# Side-chain replacements in a minibinder against a DUF7041 domain-containing protein

The target is a DUF7041 domain-containing protein from Bilateria.

Target sequence: MHAVALKLPEFWQEHAAVWFAQAEAQFALRGITQEDTKYYYVVAALNSSTASRVLSLLQDPPEADKYLALKQLLLETFELSEPGACAVAPYTAWFGDSKPSN

Starting binder sequence: SRLLKRALRNAILAARLALRNGNEHAMRYAFANGNTIYNEIRDYAYRSGDEELLDIFNELGDLIDDYPQYGRDFDSAEEFEDYQN

The two are predicted to dock like this:
């Protein structure tokens, strides 16, 4: 198998779970298992908008498991705060989305 | 082979999540990526003697075949790069 430079697509705020699933497929295919290595691939894929949303972690990453921490934070920020929608400050999203009366 | 099984499982997950979300751009990318991984692993899957690996490999192949309009648009990640916006 030839060594192939891995370049992830820019992070997809609207589909964070899909983005991570395909990124992890690529990591596994290329034998990339180190937390620090995966972390830096993800950081390199963030645009300034996404990076600013997670800036506190980027400025002070945990000593261990920094990829897992960044992954969970991005998923919490963009997938888990609003079902099926872009992350926006919580305003009425708890009941789902049938009544967008705000 | 453990890493290869992980790569195949994650490709399947990406494609299935993209289908659930219904976003065409995400579906096209996930299936193109899955097709690339499928083709990269094919010879090893058939020659390894690892039945679990082959089962996962075949599961990915079946999934790609069920959605040819997404998987057949790109034979490799290189073709997808020409598509990207």
């Amino acid at each position: 198998m030839h060594a192939v430079a891995l370049k992830l697509p820019e992070f997809w705020q609207e589909h964070a779970a899909v983005w991570f699933a395909q990124a992890e497929a690529q990591f596994a295919l290329r034998g990339i298992t180190q937390e620090d290595t995966k972390y830096y691939y993800v950081v390199a894929a963030l645009n300034s908008s996404t990076a600013s949303r997670v800036l506190s972690l980027l400025q002070d990453p945990p000593e261990a498991d920094k990829y897992l921490a960044l992954k969970q934070l991005l998923l919490e920020t963009f997938e888990l705060s609003e079902p099926g929608a872009c992350a926006v400050a919580p305003y009425t999203a708890w009941f789902g989305d049938s009544k967008p009366s705000n | 082979s453990r890493l290869l099984k992980r790569a195949l499982r994650n490709a399947i997950l990406a494609a299935r999540l993209a289908l659930r979300n219904g976003n065409e751009h995400a579906m096209r990318y996930a299936f193109a990526n899955g097709n690339t991984i499928y083709n990269e692993i094919r010879d090893y899957a058939y020659r390894s003697g690892d039945e679990e690996l082959l089962d996962i490999f075949n599961e990915l192949g079946d999934l790609i075949d069920d959605y040819p309009q997404y998987g057949r648009d790109f034979d490799s990640a290189e073709e997808f790069e020409d598509y990207q916006n």

All structures and binding effects described here are computed predictions, not measurements.

## Trial 1: I41M

The starting design is the first reference, the best design so far against which a variant is compared. Methionine replaces Ile41 in the binder's second helix, whose contacts are unknown because the reference cannot be placed reliably on the target. The variant is predicted to bind worse. Its placement is also uncertain, so no contact explains the loss.

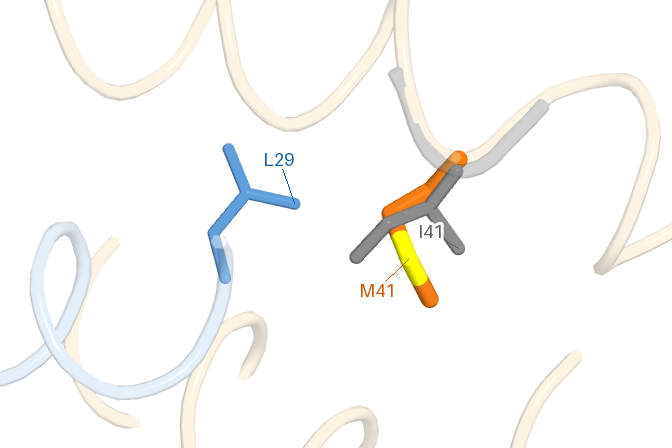
I41M near target Leu29, with the old binder laid onto the new pose; the old side chain is gray, the new one orange and target residues blue. Throughout, dashed lines are the polar contacts of just the one model drawn; the text follows the consensus of the predictions, so the two can differ.

## Trial 2: L4K, A18Y and I41S

Binder Leu4 and Ala18, in the first helix, become lysine and tyrosine, while Ile41 becomes serine. None has established contacts. Together the replacements make predicted binding worse, and the pose stays unresolved. Losing two hydrophobic side chains may weaken helix packing, but the individual effects cannot be separated.

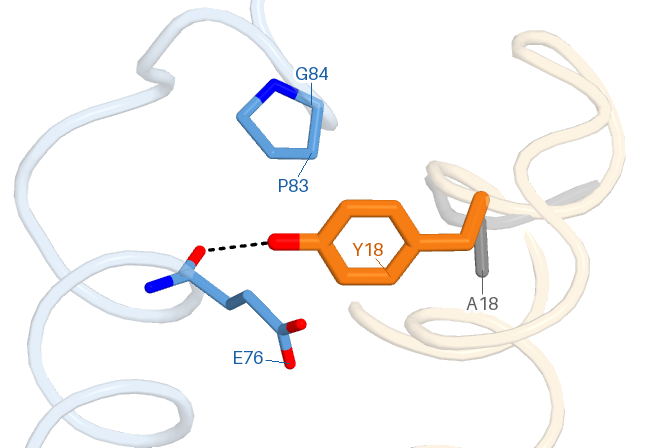
A18Y with target Glu76, Pro83 and Gly84, the old binder laid onto the new pose.

## Trial 3: Y29K

Tyr29, in the binder's second helix and without an assignable partner, exchanges its aromatic ring for a flexible, positively charged lysine. This design is predicted to bind worse than the reference. No dependable complex emerges to show why.

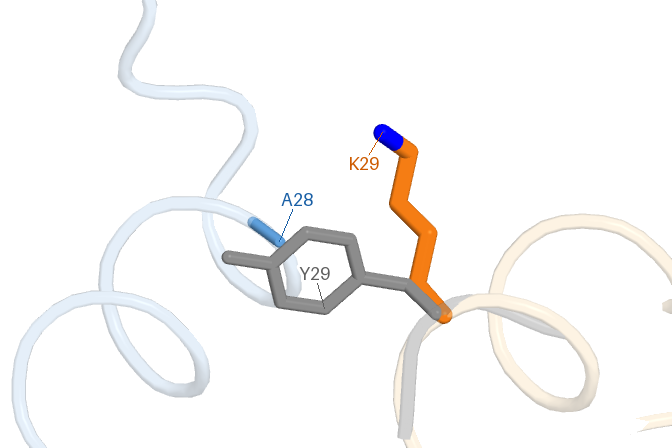
Y29K near target Ala28, with the old binder superimposed on the new pose.

## Trial 4: A7I

In the binder's first helix, the larger, branched isoleucine replaces Ala7, whose contacts are undefined. The prediction is for worse binding. The added bulk may be hard to accommodate, although the pose is too uncertain to confirm this.

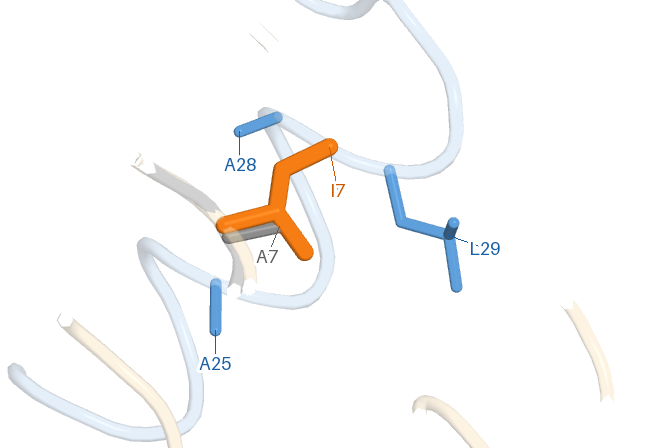
A7I with target Ala25, Ala28 and Leu29, the old binder laid onto the new pose.

## Trial 5: I37F

Binder Ile37, a second-helix residue with no established target neighbors, becomes phenylalanine, which is also hydrophobic but larger and flat. Predicted binding worsens. With neither design reliably docked, the cause remains open.

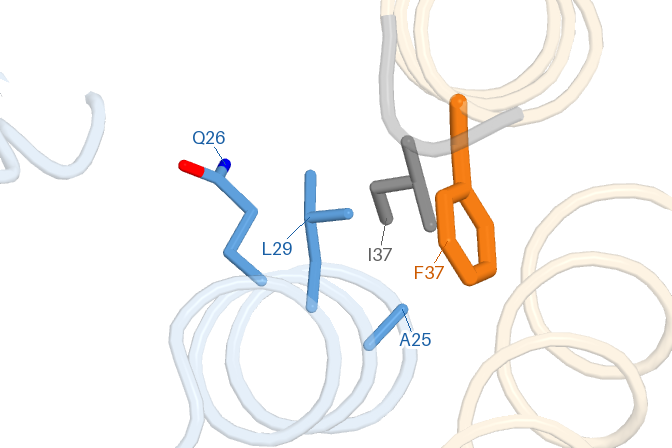
I37F with target Ala25, Gln26 and Leu29.

## Trial 6: A26V

Valine adds two methyl groups to Ala26, which lies early in the binder's second helix and has no assignable contacts. The variant is predicted to bind far better and becomes the reference.

The binder now takes a defined position, with Val26 resting against target Trp12, His15 and Val18. The two rings and the aliphatic side chain offer a good surface for a compact hydrophobic group. Valine probably fills space that alanine is too short to reach, anchoring this end of the helix.

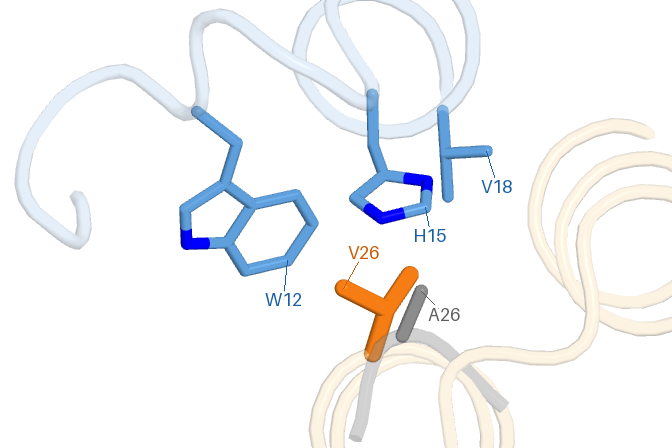
A26V with target Trp12, His15 and Val18.

## Trial 7: L17R, N23D and I41K

Three binder positions acquire a charge. In the reference, first-helix Leu17 lies against target Ala17 and Val18, loop residue Asn23 grazes target His15, and Ile41 meets target Leu29. The combination is predicted to bind far worse, and the defined pose disappears. Arginine and lysine would bring charges to nonpolar surfaces that cannot compensate for lost hydration. That is a plausible cause, though no replacement is tested alone.

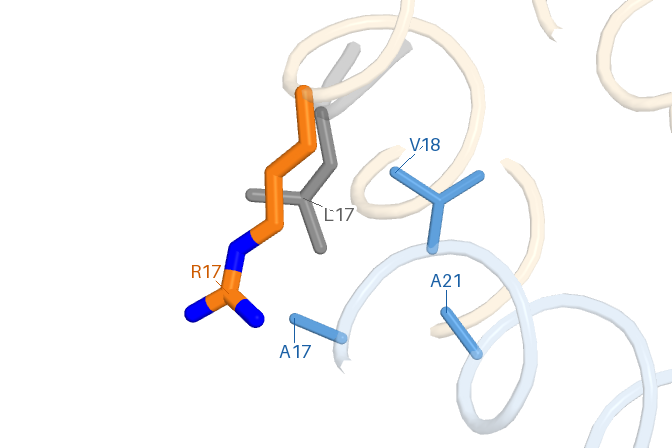
L17R with target Ala17, Val18 and Ala21.

## Trial 8: Y29K

Lysine again replaces binder Tyr29, this time in the reference carrying Val26, where the ring contacts target Pro9, Trp12 and Gln22. Predicted binding is far worse.

Of those partners, Lys29 keeps only Trp12, and the binder shifts. Binder Asn21 gains a hydrogen bond to target His15, the backbone of binder Ala30 gains one to target Gln22, and binder Asn33 moves its packing from target Gln26 to Gln22. These adjustments apparently cannot make up for a broad aromatic face, which suits proline and tryptophan better than a thin, charged chain does.

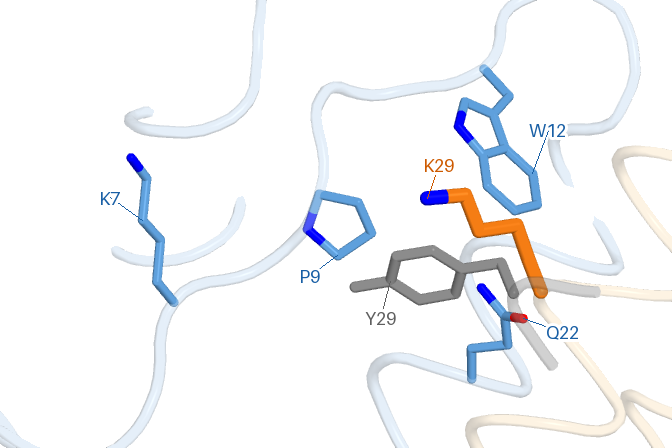
Y29K with target Lys7, Pro9, Trp12 and Gln22.

## Trial 9: V26F

Phenylalanine replaces binder Val26, which sits against target Trp12, His15 and Val18. The resulting design is predicted to bind far worse and can no longer be placed reliably. Hydrophobicity alone seems insufficient here: a wide, rigid ring probably does not fit the space that valine occupies.

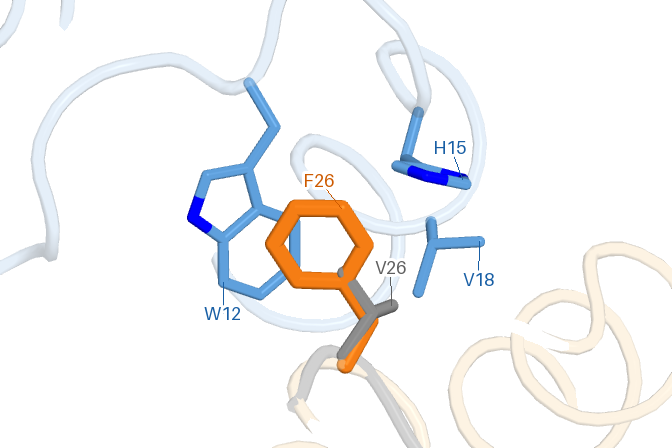
V26F with target Trp12, His15 and Val18, the variant laid onto the earlier design's pose.

## Trial 10: N21S

Asn21, at the end of the binder's first helix, brushes target His15 and is shortened to serine. The variant is predicted to bind better, so N21S joins A26V in the reference. Ser21 makes the same marginal contact, which leaves the gain unexplained. A smaller polar residue may simply suit the end of the helix.

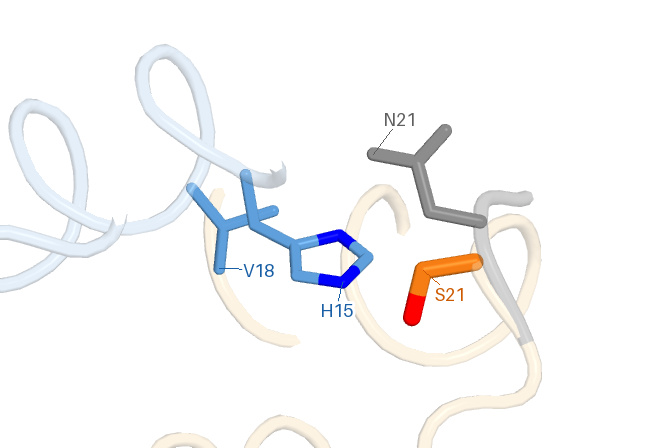
N21S with target His15 and Val18.

## Trial 11: R6K, A14V and V26M

In the binder's first helix, Arg6 contacts target Ala28, and Ala14 lies against target Ala21 and Gln22. They become lysine and valine, while methionine replaces binder Val26 beside target Trp12, His15 and Val18. Far worse binding is predicted, with no reliable pose. Extra bulk at position 14 could hold the helices apart, or methionine could fit poorly at position 26, but the trial cannot assign the loss to any one replacement.

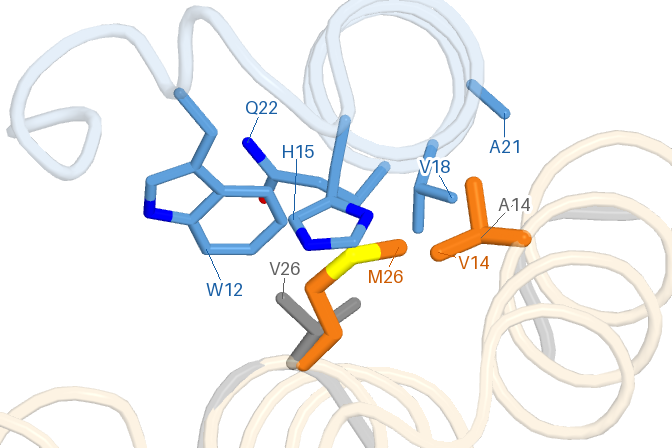
V26M and A14V with target Trp12, His15, Val18, Ala21 and Gln22, the variant laid onto the earlier design's pose.

## Trial 12: L13F, L17F and Y29P

Phenylalanines replace binder Leu13, which contacts target Ala21, and binder Leu17, which contacts target Ala17 and Val18. Proline replaces binder Tyr29, here lying against target Pro9 and Trp12. This variant is predicted to bind far worse and loses its defined placement. Proline removes the aromatic surface and lacks the amide hydrogen needed for regular helical bonding. It is a likely contributor, although crowding by the two new rings may also matter.

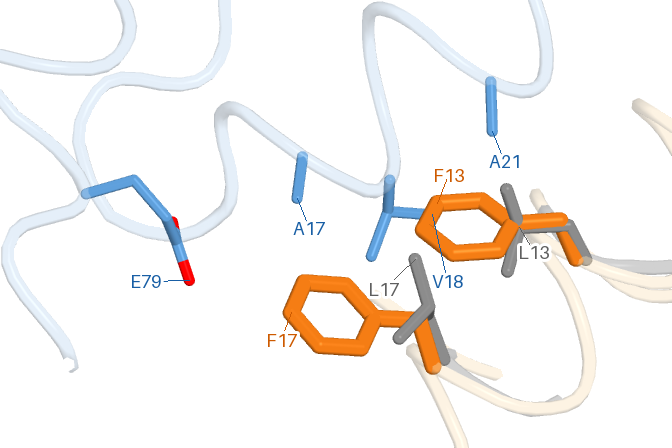
L13F and L17F with target Ala17, Val18, Ala21 and Glu79, the variant laid onto the earlier design's pose.

## Trial 13: A7M

Binder Ala7, whose methyl group meets target Ala28 and Leu29, is lengthened to methionine. Predicted binding becomes far worse, and the arrangement of the complex is uncertain. Together with the loss for A7I, this suggests that the surfaces approach too closely here to admit a large side chain.

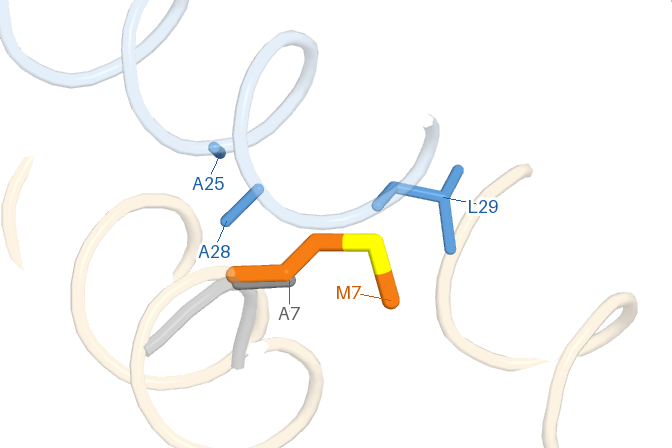
A7M with target Ala25, Ala28 and Leu29, the variant laid onto the earlier design's pose.

## Trial 14: N33L, N35R and T36Y

All three replacements lie in the binder's second helix. Asn33 hydrogen-bonds to the backbone of target Gln22, and it both packs against and hydrogen-bonds to target Gln26. Binder Asn35 and Thr36 have no persistent target partners. The variant is predicted to bind better, and all three replacements enter the reference.

Leu33 lies against target Gln22 and Gln26, Tyr36 reaches target Leu29, and Arg35 makes no lasting contact. Binder Tyr29 also gains a hydrogen bond to target Gln26. Glutamine has methylene groups that can accept nonpolar packing, so the gain may reflect broader coverage while the Gln26 amide retains a polar partner. The credit belongs to the set as a whole.

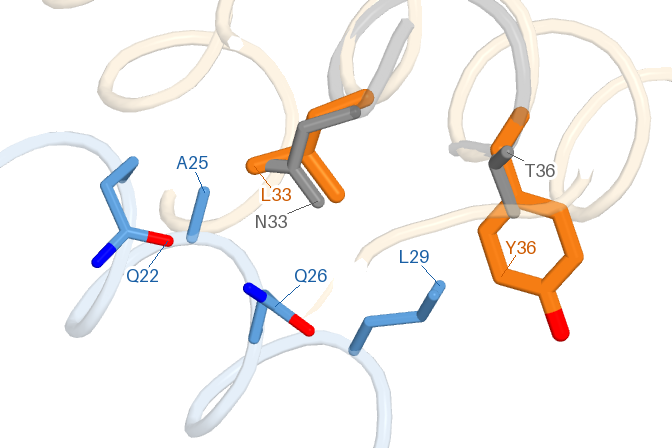
N33L and T36Y with target Gln22, Ala25, Gln26 and Leu29.

## Trial 15: R6I

Isoleucine replaces binder Arg6, which leans on target Ala28. Predicted binding is about the same, and the reference keeps arginine. Ile6 meets the same alanine, suggesting that this contact relies on the hydrocarbon part of the side chain and has little need of a charge.

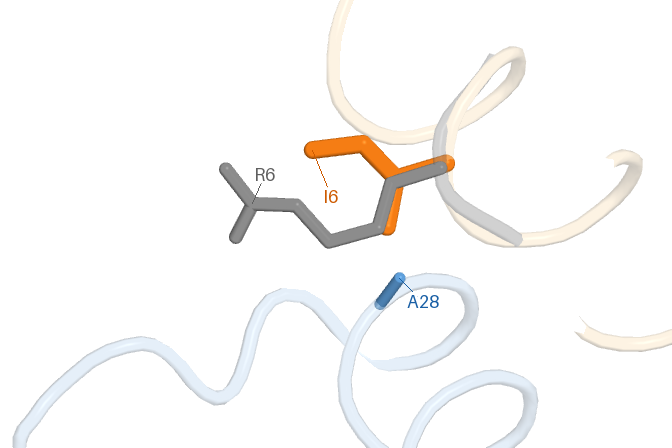
R6I beside target Ala28.

## Trial 16: V26Q

Binder Val26, in contact with target Trp12, His15 and Val18, becomes the longer, polar glutamine. The variant is predicted to bind about as well as the reference, which retains valine.

Gln26 preserves that packing and adds a hydrogen bond to the backbone of target Glu14. Binder Ser21 and His25 also settle against target His15 and Trp12, respectively. Unlike phenylalanine, glutamine is slender and flexible, which may let it fit while directing its amide toward a partner. The cost of dehydrating and ordering it may cancel the added interactions.

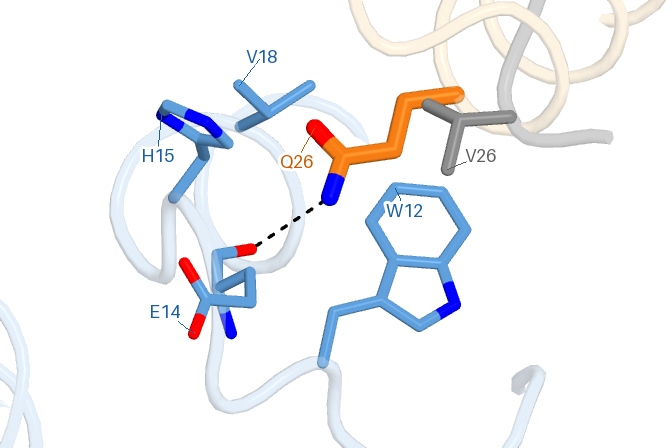
V26Q with target Trp12, Glu14, His15 and Val18.

## Trial 17: N10W, A11N and E78I

In the binder's first helix, Asn10 rests on target Glu24 and Ala25, and Ala11 lightly touches that same Ala25. Glu78, in the binder's fourth helix, grazes target Val4. With tryptophan, asparagine and isoleucine at these respective positions, the design is predicted to bind worse.

Trp10 keeps the old partners and also reaches target Ala21, Trp94 and Ser98. Asn11 remains marginal, and Ile78 has no consistent contact. The pose shifts, and binder Ile37 loses its packing against target Ala25. The large indole may gain local contacts at the expense of the overall fit, though its effect is not isolated.

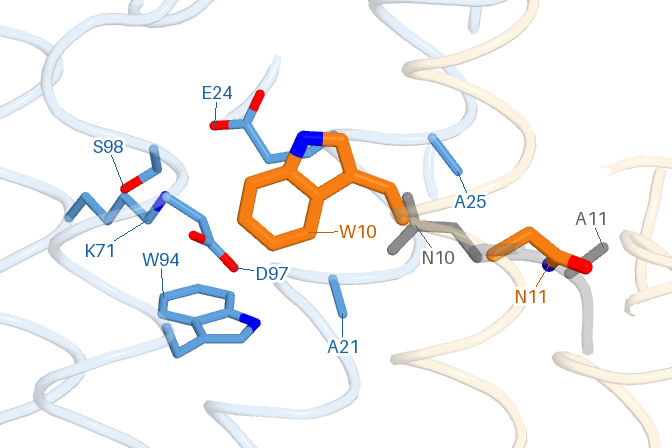
N10W and A11N with target residues including Ala21, Glu24, Ala25, Trp94 and Ser98.

## Trial 18: I37V

Binder Ile37, which contacts target Ala25, loses one carbon to become valine. Predicted binding is essentially unchanged, and isoleucine stays in the reference. Val37 gives up that packing and only skims target Leu29, so the contact with Ala25 appears dispensable in this design.

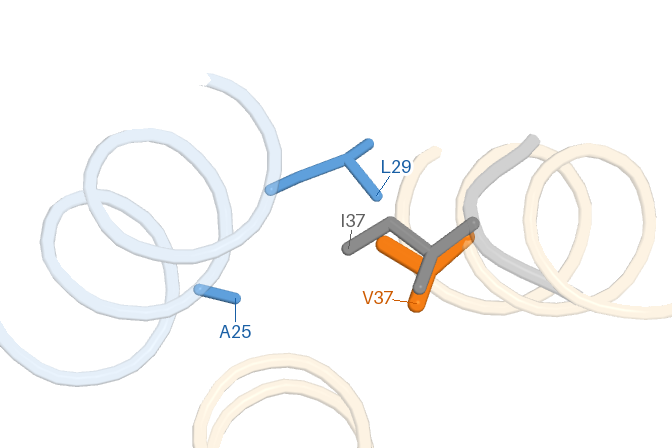
I37V with target Ala25 and Leu29.

## Trial 19: L13A

Binder Leu13, lying against target Ala21, is trimmed to alanine. The two designs are predicted to bind about equally, and the reference stands. Ala13 scarcely reaches its target neighbor, which suggests that the leucine contributes little there.

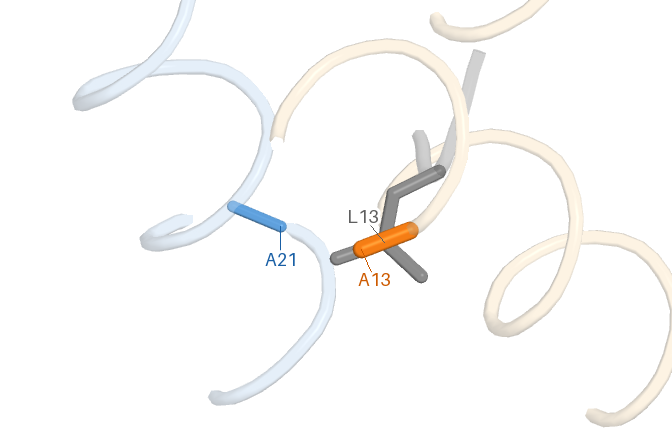
L13A beside target Ala21.

## The resulting design

The best design is the one from trial 14, carrying N21S, A26V, N33L, N35R and T36Y. It is predicted to bind far better than the starting design, with a confidently modelled interface.

Final binder sequence: SRLLKRALRNAILAARLALRSGNEHVMRYAFALGRYIYNEIRDYAYRSGDEELLDIFNELGDLIDDYPQYGRDFDSAEEFEDYQN

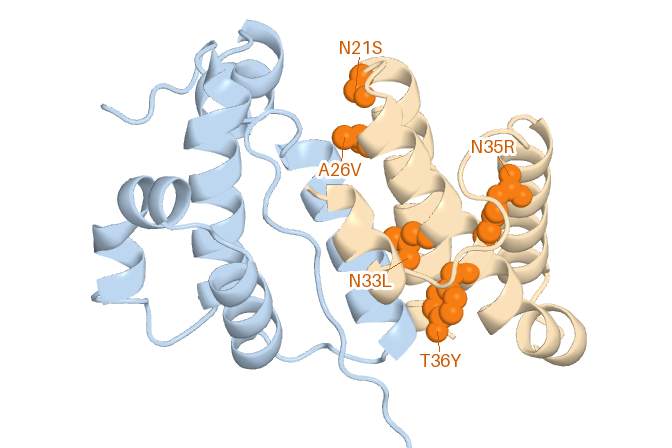
The whole final complex, with the target pale blue, the binder pale orange and side chains that differ from the start as orange spheres.

## What the target wants from a binder

The predictions favor two binder helices fitted closely against an alanine-rich target helix and the loop preceding it. The clearest anchors are binder positions 26 and 29. At position 26, valine suits target Trp12, His15 and Val18, and glutamine does about as well, whereas alanine appears too small and phenylalanine too broad. At position 29, tyrosine spans target Pro9, Trp12 and Gln22 and hydrogen-bonds to target Gln26. Lysine is disfavored there in both designs tested.

Farther along the binder's second helix, Leu33 covers target Gln22 and Gln26, while Tyr36 and Ile41 meet target Leu29. The support for Leu33 and Tyr36 comes only as a set with Arg35. Binder position 37 accepts isoleucine or valine, while phenylalanine fares worse in the starting design.

On the binder's first helix, the predictions favor a small alanine at position 7, facing target Ala28 and Leu29, and serine over asparagine at position 21. Keeping binder Ala14 small and Leu17 aliphatic is prudent, although that evidence comes from combined replacements. Positions 6 and 13 are more forgiving, accepting isoleucine and alanine, respectively.

Overall, the predictions favor well-fitted, mostly nonpolar side chains. They argue against added bulk where the surfaces already meet and, less directly, against charges on nonpolar patches or proline within a contacting helix.